# Substitutions in an antibody Fv against a pentatricopeptide repeat protein

The target is a pentatricopeptide repeat-containing protein from fabids, possibly a single domain of it.

Target sequence: MEGRLKNQKLDEAVEAMKQGFTTLQDCHWRPSDDTVMAFAEYFERQQKIEDANWYIRVIHNLGFASLPLYKSLIRMHHSARKSASHVLEMMEKDRIEMDDETSALVRAINV

Starting Fv, numbered sequentially along each chain: VH: DVQLQESGPSLVKPSQTLSLTCSVTGDVPTYSWWSWIRKFPGNRLEYMGYVKYDGSAFYNPSLKSRISITRDTSKNQYYLDLNSVTTEDTATYYCANINLQYWGQGTLVTVSA VL: DIVLTQSPATLSVTPGNSVSLSCRASQSVGFYLHWYQQKSHESPRLLIKAARMRMSGIPSRFSGSGSGTDFTLSINSVETEDFGMYFCQQSETDLLTFGGGTKLEIK

A model of the two together, with the target as the first chain:
């Protein structure tokens, strides 16, 4: 019961977020960094890698992506032992430099 | 943060090779790109290309037959070679990081007989 | 090549007034449009990245807007230190290109 109700509220929050991002494209406002990261942190805690990939792709396409956001997704792919090449492509497109921690995670995935 | 410094000759004769060095200090990322940009008289900026951490490079097609961008990661030095220069290559040359946020101070290179 | 056309070429303004600088791309660059200020004898200074993101240390009187092909840099209440050259630059492709610049000068 609790898990189903929480998932329904999250689904509603995700849909509201999609609507908000559509509206942001129409009005020059951006969400706070805290808001952007709150969803990313939720997906990481819940190990929802597919949702995280979708979400971060959306943020990337809107021009709001930052290193902490990409680090969250890289950590998830490292933990899941999955290729993060698509994350690296988004980071290169955005011209975001890795810090030392991120570089170490990327190297560990490729081994 | 990183600091960039261009060095090399300020005067080059036509038909010679212009060779510049970008020296990078500070917190240099492992996965990095380093770019060369030049500013002509009249305030026109031209992107020349980049070299990545792995030695792969991109060159502006208008320069492709004359340009080489290379690196020495052990020294954090990045090199521009421009062959067969003419007076039209007179410009201020800059190096910059991946997102062109950090720039060197620039070095004026005059191509003159 | 993606051509960036900046207008006007020169903009004369009295300090305290507001201005808008235009950059138009020959094809869509999404949000990959950046704004630079360059004063005499200085290196370019990144003001706005990704169309709208003001860089740290840039005064709040600077703002950017637009996407796709049409972009605007706005300077609200121009100050004397704002005079100089302004360039847009796109990073949609590996061949980065710059606009021809707008010179902001005192009226």
């Amino acid at each position: 019961m609790e898990g189903r109700l929480k998932n329904q509220k999250l689904d509603e929050a995700v849909e509201a977020m999609k609507q908000g991002f559509t509206t942001l494209q129409d009005c020059h406002w951006r969400p706070s960094d805290d808001t952007v990261m709150a969803f990313a942190e939720y997906f990481e805690r819940q190990q929802k890698i597919e949702d995280a990939n979708w979400y971060i792709r959306v943020i990337h396409n809107l021009g709001f992506a930052s290193l902490p956001l990409y680090k969250s997704l890289i950590r998830m792919h490292h933990s899941a032992r999955k290729s993060a090449s698509h994350v690296l492509e988004m980071m290169e497109k955005d011209r975001i430099e890795m810090d030392d921690e991120t570089s170490a995670l990327v190297r560990a995935i490729n081994v | 943060d990183v600091q960039l410094q261009e060095s090399g000759p300020s005067l080059v004769k036509p038909s010679q090779t212009l060779s510049l060095t970008c020296s990078v200090t500070g917190d240099v990322p492992t996965y990095s790109w380093w770019s060369w940009i030049r500013k002509f008289p009249g305030n026109r900026l031209e992107y020349m290309g980049y070299v990545k951490y792995d030695g792969s490079a991109f060159y502006n097609p208008s320069l492709k037959s004359r340009i080489s961008i290379t690196r020495d990661t052990s020294k954090n030095q990045y090199y521009l070679d421009l062959n067969s220069v003419t007076t039209e290559d007179t410009a201020t040359y800059y190096c910059a990081n991946i997102n062109l946020q950090y720039w060197g101070q620039g070095t004026l290179v005059t191509v003159s007989a | 090549d993606i051509v960036l056309t900046q207008s006007p070429a020169t903009l004369s303004v009295t300090p305290g007034n507001s201005v808008s600088l235009s950059c138009r791309a020959s094809q869509s660059v999404g949000f990959y449009l950046h704004w630079y200020q360059q004063k005499s004898h200085e290196s370019p200074r990144l003001l706005i990245k990704a169309a709208r993101m003001r860089m740290s240390g840039i005064p709040s009187r600077f703002s950017g807007s637009g996407s796709g092909t049409d972009f605007t840099l706005s300077i609200n209440s121009v100050e004397t230190e704002d005079f100089g050259m302004y360039f847009c630059q796109q990073s949609e492709t590996d061949l980065l290109t710059f606009g021809g610049g707008t010179k902001l000068e005192i009226k």

All structures and binding effects here are computed, so they are plausible estimates and not measurements.

Step 1. Heavy Asn97 grazes target Glu97, and heavy Ile98 packs against target Arg95 and Glu97. Light Arg52 hydrogen-bonds to the target's Leu62 backbone and rests on its Phe64, while light Asp94 brushes target Arg95. What is the predicted consequence of heavy N97F + I98V with light R52E + D94G? Binding becomes much weaker, and the starting design remains the parent. No reliable pose emerges, so the loss cannot be traced to one substitution.

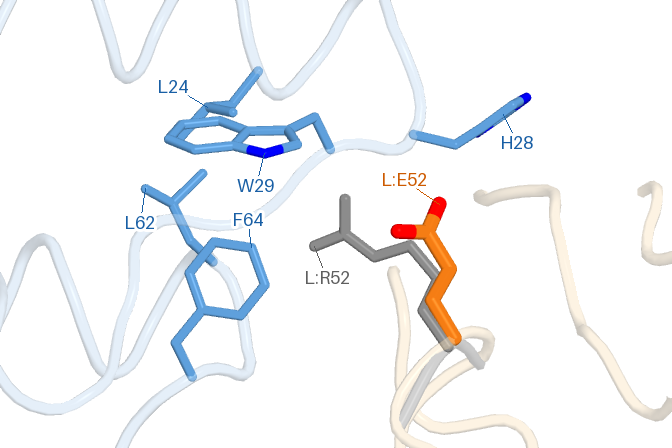
Light R52E laid onto the parent's pose near target Leu62 and Phe64, with the old side chain gray, the new one orange and the target blue. In every panel, a dashed line is a polar contact in that particular model; some don't hold up in repeat predictions, and the text doesn't count them.

Step 2. Heavy Trp33 lies against target Glu92, and light Arg52 contacts target Leu62 and Phe64. Is the version with heavy W33Y + light R52M predicted to bind better than the parent? No, it is far poorer and is dropped. Its placement is uncertain. The smaller ring may cover the target less well, but this pair cannot separate that from the loss of the arginine.

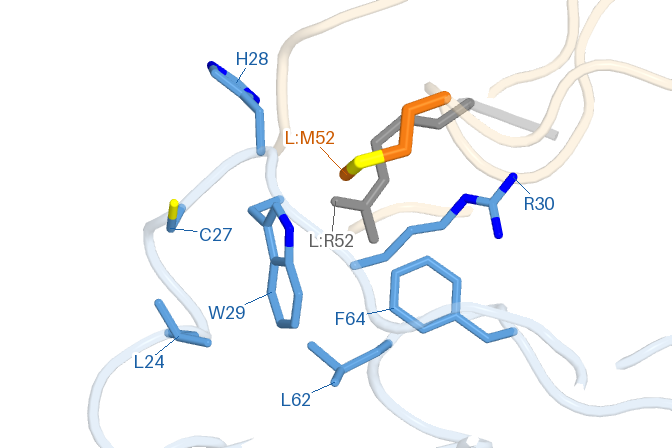
Light R52M beside target Arg30, Leu62 and Phe64.

Step 3. Heavy Thr30 skims target Ser103 and Arg107, heavy Tyr31 packs on target Met98 and Ser103, and heavy Asn97 grazes target Glu97. Light Tyr32 hydrogen-bonds to target His60 and Asp94 and leans on target Lys93. Is heavy T30V + Y31R + N97I with light Y32T modelled as tighter or looser? Much looser, so the parent stays. No convincing complex forms, perhaps because both chains lose an interface tyrosine at once.

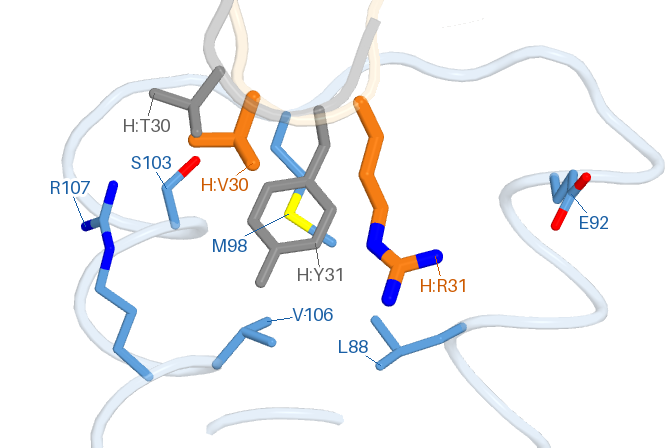
Heavy T30V + Y31R near target Met98, Ser103 and Arg107.

Step 4. Light Met53 lies at the fringe of target Arg30, Gly63 and Phe64. What does light M53E do to predicted binding? Essentially nothing, and methionine is kept. The glutamate packs against target Arg30 without forming a salt bridge. At an exposed edge, water may screen most of the attraction between opposite charges.

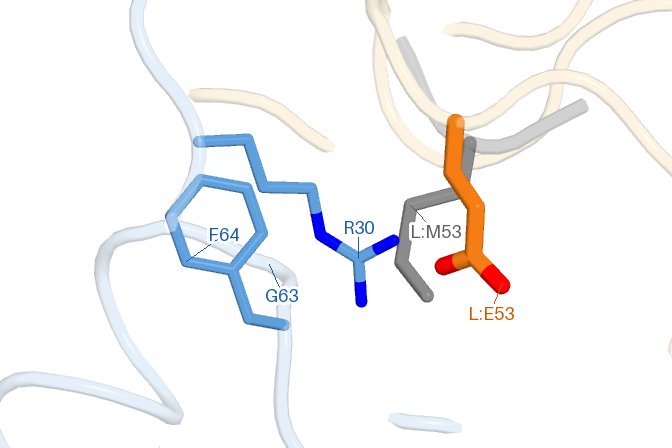
Light M53E with target Arg30, Gly63 and Phe64.

Step 5. Heavy Tyr31 covers target Met98 and Ser103, light Phe31 rests on target Leu62, and light Ser91 and Asp94 just reach target Arg95. Is heavy Y31L with light F31W + S91A + D94Q expected to be a better binder? No, it is much poorer and is discarded. There is no dependable pose to inspect. Removing heavy Tyr31 is a feature shared with step 3, though neither step isolates it.

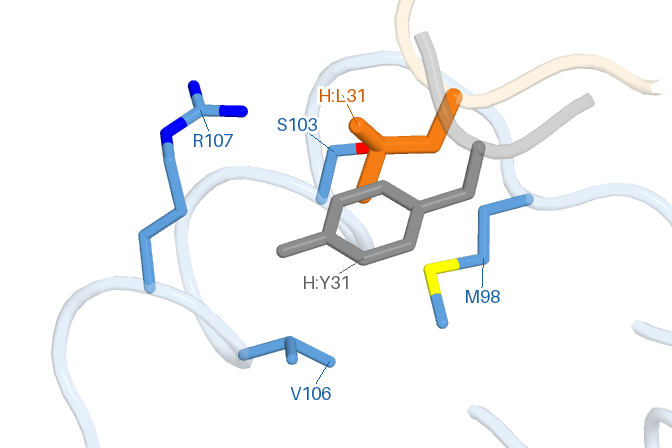
Heavy Y31L facing target Met98, Ser103, Val106 and Arg107.

Step 6. Heavy Asn97 and light Ser91 make only glancing contact with target Glu97 and Arg95, respectively. Is heavy N97S + light S91R predicted to be tighter or looser? Looser, and the parent stands. Heavy Ser97 has no lasting contact, light Arg91 packs on target Asp94 without a salt bridge, and light Arg52 loses its hydrogen bond to target Leu62. A long cation near target Lys93 and Arg95 may disturb the fit, although the serine could also be responsible.

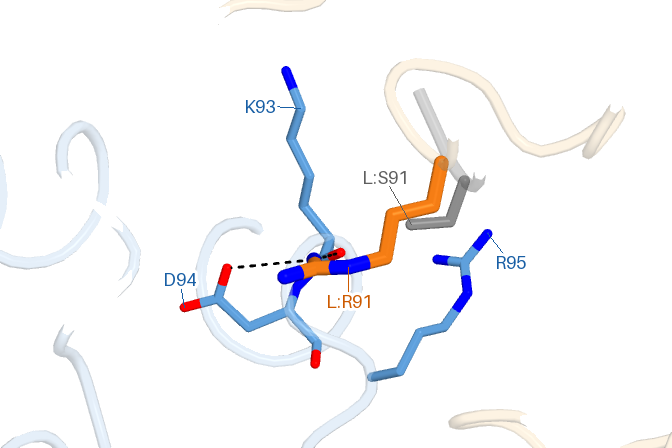
Light S91R beside target Lys93, Asp94 and Arg95.

Step 7. Heavy Ile98, in CDR-H3, presses against target Arg95 and Glu97. What consequence does heavy I98A have for computed binding? It becomes stronger, and this variant is the new parent. Alanine still packs on target Glu97, and its backbone now hydrogen-bonds to target Arg95. That arginine also gains hydrogen bonds from heavy Tyr47 and the backbone of light Asp94. Trimming the branched side chain probably lets it settle between the two chains.

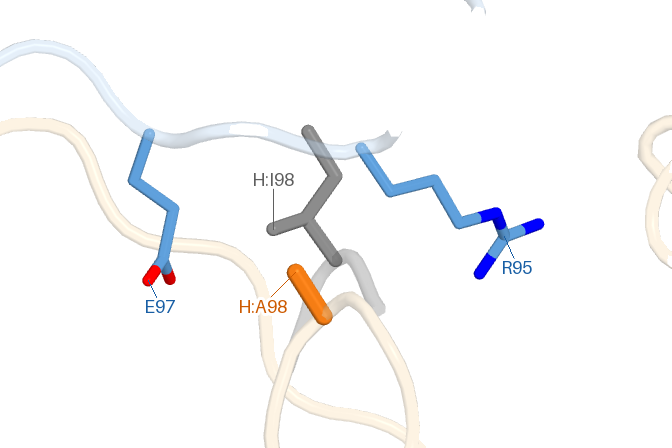
Heavy I98A with target Arg95 and Glu97.

Step 8. In this parent, light Met53 packs against target Arg30. Is the light M53Q version predicted to be a better binder? No, the two are on par, and methionine stays. Glutamine only brushes target Arg30, Gly63 and Phe64. Together with step 4, this suggests that the methionine's packing contributes little.

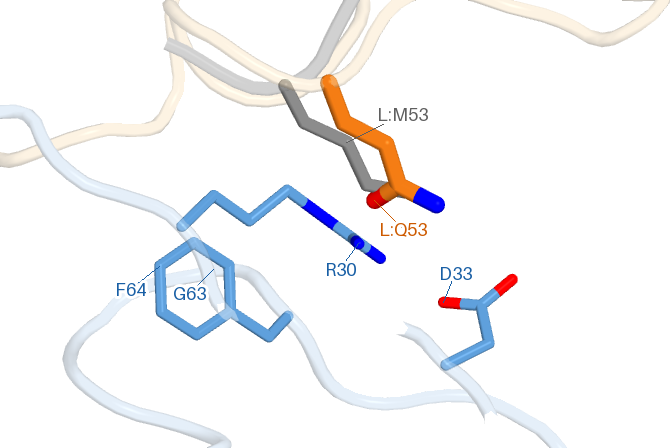
Light M53Q near target Arg30, Asp33, Gly63 and Phe64.

Step 9. Light Leu96 lies against target Arg95. Is light L96I modelled as tighter or looser? Neither, so leucine is retained. Isoleucine preserves the contact, and light Arg52 picks up packing on target His28. Either isomer seems to offer enough nonpolar surface for the arginine's side chain.

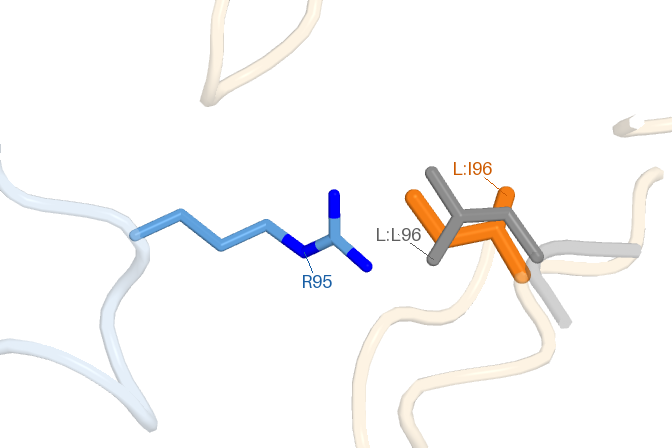
Light L96I against target Arg95.

Step 10. Heavy Tyr31 now packs on target Met98, Asp99 and Ser103 and hydrogen-bonds to that serine. Heavy Trp33 covers target Glu92 and Arg95, with a backbone hydrogen bond to target Glu97. What happens to predicted binding with heavy Y31G + W33A? It weakens greatly, and the pair is rejected. No trustworthy pose remains. Removing two rings probably strips away much of the heavy chain's contact surface, though their separate shares are unknown.

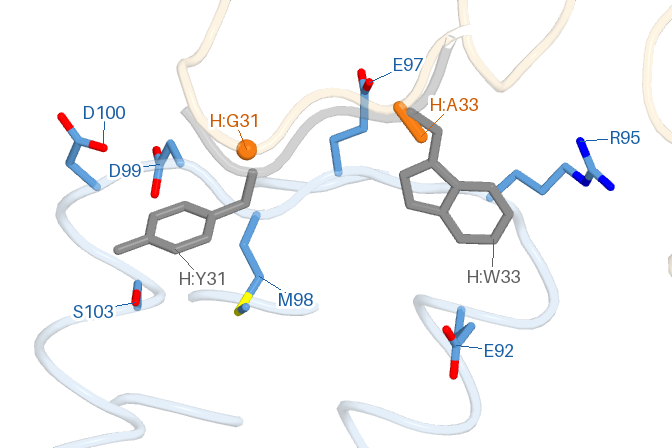
Heavy Y31G + W33A laid onto the parent's pose beside target Glu92, Arg95, Glu97, Met98 and Ser103.

Step 11. Heavy Pro29 packs on target Glu97, and heavy Ser35 grazes target Arg95. Light Phe31 rests on target Leu62, while light Glu92 holds target Lys93 through a salt bridge and a backbone hydrogen bond. Is heavy P29M + S35W with light F31Y + E92S expected to outperform the parent? No, it is far poorer and is set aside. The complex has no clear arrangement. Losing the salt bridge and crowding target Arg95 with tryptophan are both plausible causes.

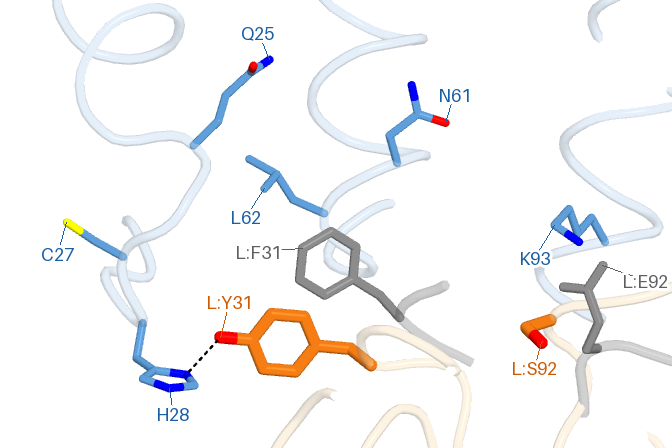
Light F31Y + E92S near target Asn61, Leu62 and Lys93.

Step 12. Heavy Ala98 packs on target Glu97 and hydrogen-bonds through its backbone to target Arg95. Is heavy A98V predicted to be tighter or looser? Looser, so alanine stays. Valine packs on both residues, as isoleucine did, but the backbone bond disappears. So do the hydrogen bonds from heavy Tyr31, Trp33 and Tyr47 to target Ser103, Glu97 and Arg95, respectively. Extra packing between light Tyr32 and target Asp94 does not compensate. A branched side chain here appears to hold the heavy chain slightly away.

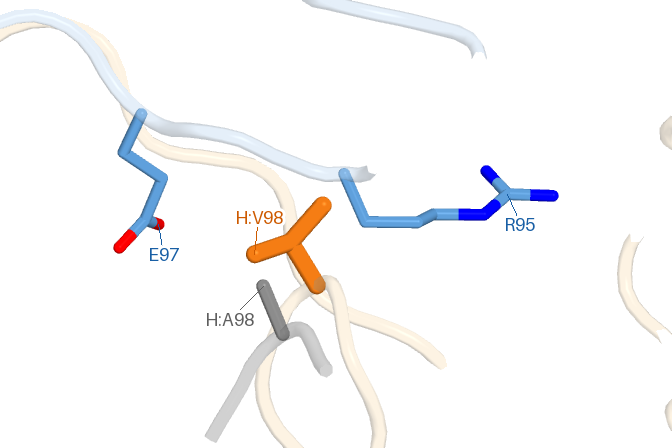
Heavy A98V with target Arg95 and Glu97.

Step 13. Light Tyr32 hydrogen-bonds to target His60 and Asp94 and packs on target Lys93. Light Arg52 hydrogen-bonds to the target backbone at Cys27 and Leu62. What is the computed effect of light Y32R + R52M? Binding becomes stronger, and both substitutions enter the parent. The pose shifts. Light Arg32 forms a salt bridge with target Asp94, hydrogen-bonds to the target's His60 backbone and packs on its Gly63, despite lying near the positive Lys93. Light Met52 packs on target Arg30, and light Phe31 gains target Arg30, Phe64 and a backbone-to-backbone bond with Leu62. Light Ala50 leaves target Gly63, and light Asp94 loses a salt bridge to target Arg95. The new charge pair and the removal of a cation near target Arg30 may both help. Since R52M is tolerated here, W33Y becomes the likelier cause in step 2, though the backgrounds differ.

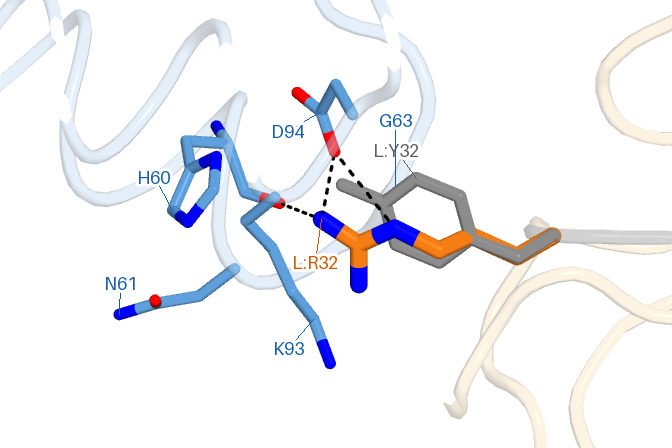
Light Y32R near target His60, Gly63, Lys93 and Asp94, with the earlier binder laid onto the new pose.

Step 14. Light Phe31 packs on target Arg30, Leu62 and Phe64 and shares a backbone bond with that leucine. Is light F31V predicted to be a better binder? No, it is on par, and phenylalanine is kept. Valine retains only the packing on target Leu62. Small rearrangements may offset the loss, including a further hydrogen bond from light Arg32 to target His60 and contact between heavy Tyr31 and target Asp99.

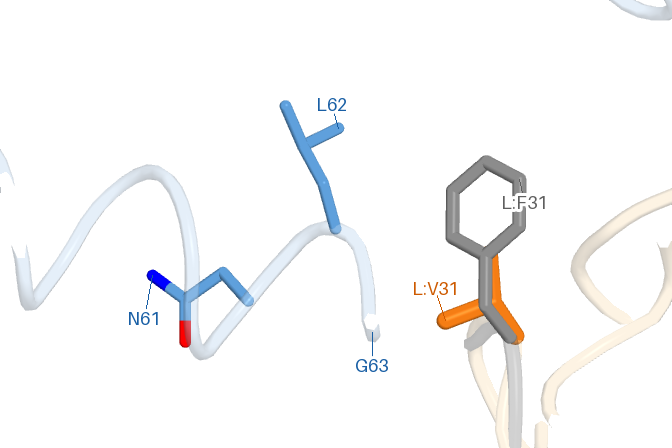
Light F31V near target Asn61, Leu62 and Gly63, with the earlier binder laid onto the new pose.

Step 15. Heavy Tyr50 packs against target Arg95. Is heavy Y50I modelled as tighter or looser? Neither, and tyrosine remains. Isoleucine makes no persistent contact, heavy Pro29 leaves target Glu97, and heavy Ala98 loses its backbone bond to target Arg95. The contacts do not explain why these losses cost so little.

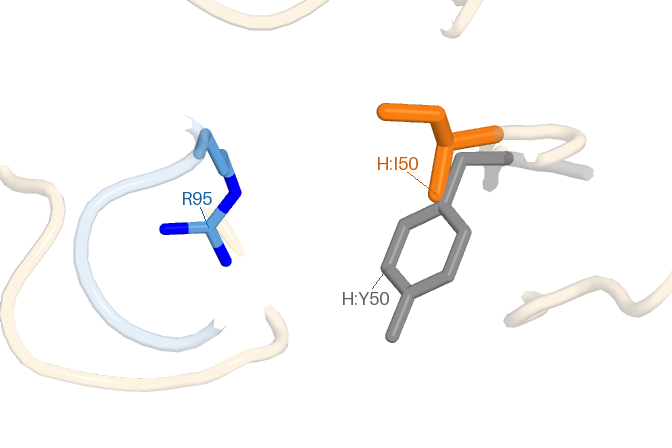
Heavy Y50I beside target Arg95.

Step 16. Heavy Val28 has no stable target contact, and heavy Ser35 grazes target Arg95. Light Met53 skims target Arg30 and Asp33, and the backbone of light Asp94 hydrogen-bonds to target Arg95. What do heavy V28I + S35Q with light M53Q + D94S do to predicted binding? They strengthen it, and all four are carried forward. Light Gln53 hydrogen-bonds to target Asp33, and light Ser94 keeps the backbone bond. Heavy Ile28 and Gln35 touch the target no more than their predecessors, and heavy Ala98 loses its bond to target Arg95. M53Q made no difference in step 8, so the shifted pose may be what lets it reach the aspartate, but no single substitution can be credited.

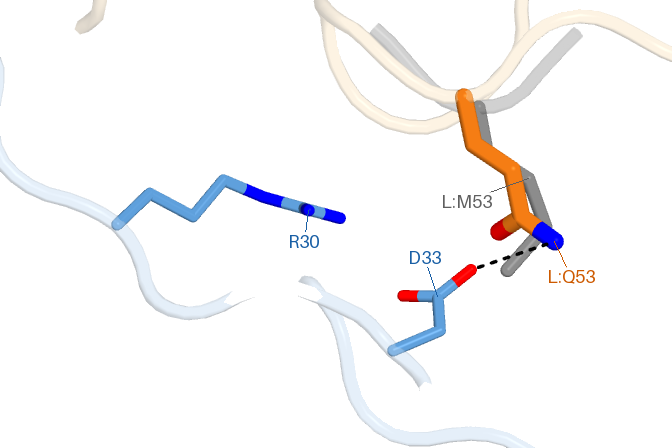
Light M53Q with target Arg30 and Asp33.

The best design overall comes from step 16 and is predicted to bind far better than the start, with a confidently modelled interface. It carries heavy V28I + S35Q + I98A and light Y32R + R52M + M53Q + D94S.

Final sequence: VH: DVQLQESGPSLVKPSQTLSLTCSVTGDIPTYSWWQWIRKFPGNRLEYMGYVKYDGSAFYNPSLKSRISITRDTSKNQYYLDLNSVTTEDTATYYCANANLQYWGQGTLVTVSA VL: DIVLTQSPATLSVTPGNSVSLSCRASQSVGFRLHWYQQKSHESPRLLIKAAMQRMSGIPSRFSGSGSGTDFTLSINSVETEDFGMYFCQQSETSLLTFGGGTKLEIK

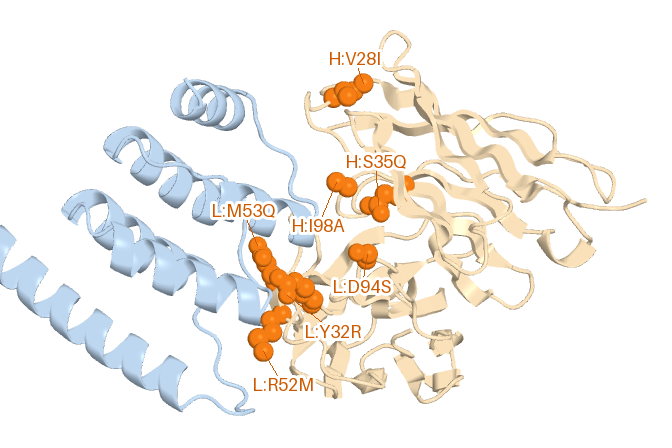
The whole final complex, with the target pale blue, the binder pale orange and the side chains that differ from the start as orange spheres.

The predictions favor a binder that surrounds target Arg95 without crowding it. That means a small alanine at heavy 98, leucine or isoleucine at light 96, and a backbone hydrogen bond from light 94. They also favor keeping the aromatic heavy Tyr31 over target Met98 and Ser103, and heavy Trp33 over target Glu92 and Arg95. Every variant replacing either ring fares much worse, although always with other changes.

Three salt bridges support the modelled interface: heavy Lys52 with target Glu92, light Glu92 with target Lys93, and light Arg32 with target Asp94. That arginine is favored together with methionine at light 52, which packs on target Arg30. Light 31 accepts either phenylalanine or valine against target Leu62, and heavy 50 tolerates isoleucine. Light 53 is permissive, with glutamine able to reach target Asp33 in the final pose.

The predictions argue most clearly against valine or isoleucine at heavy 98, and against removing both heavy-chain rings at 31 and 33. More tentatively, they discourage bulky additions near target Arg95, such as arginine at light 91 or tryptophan at heavy 35.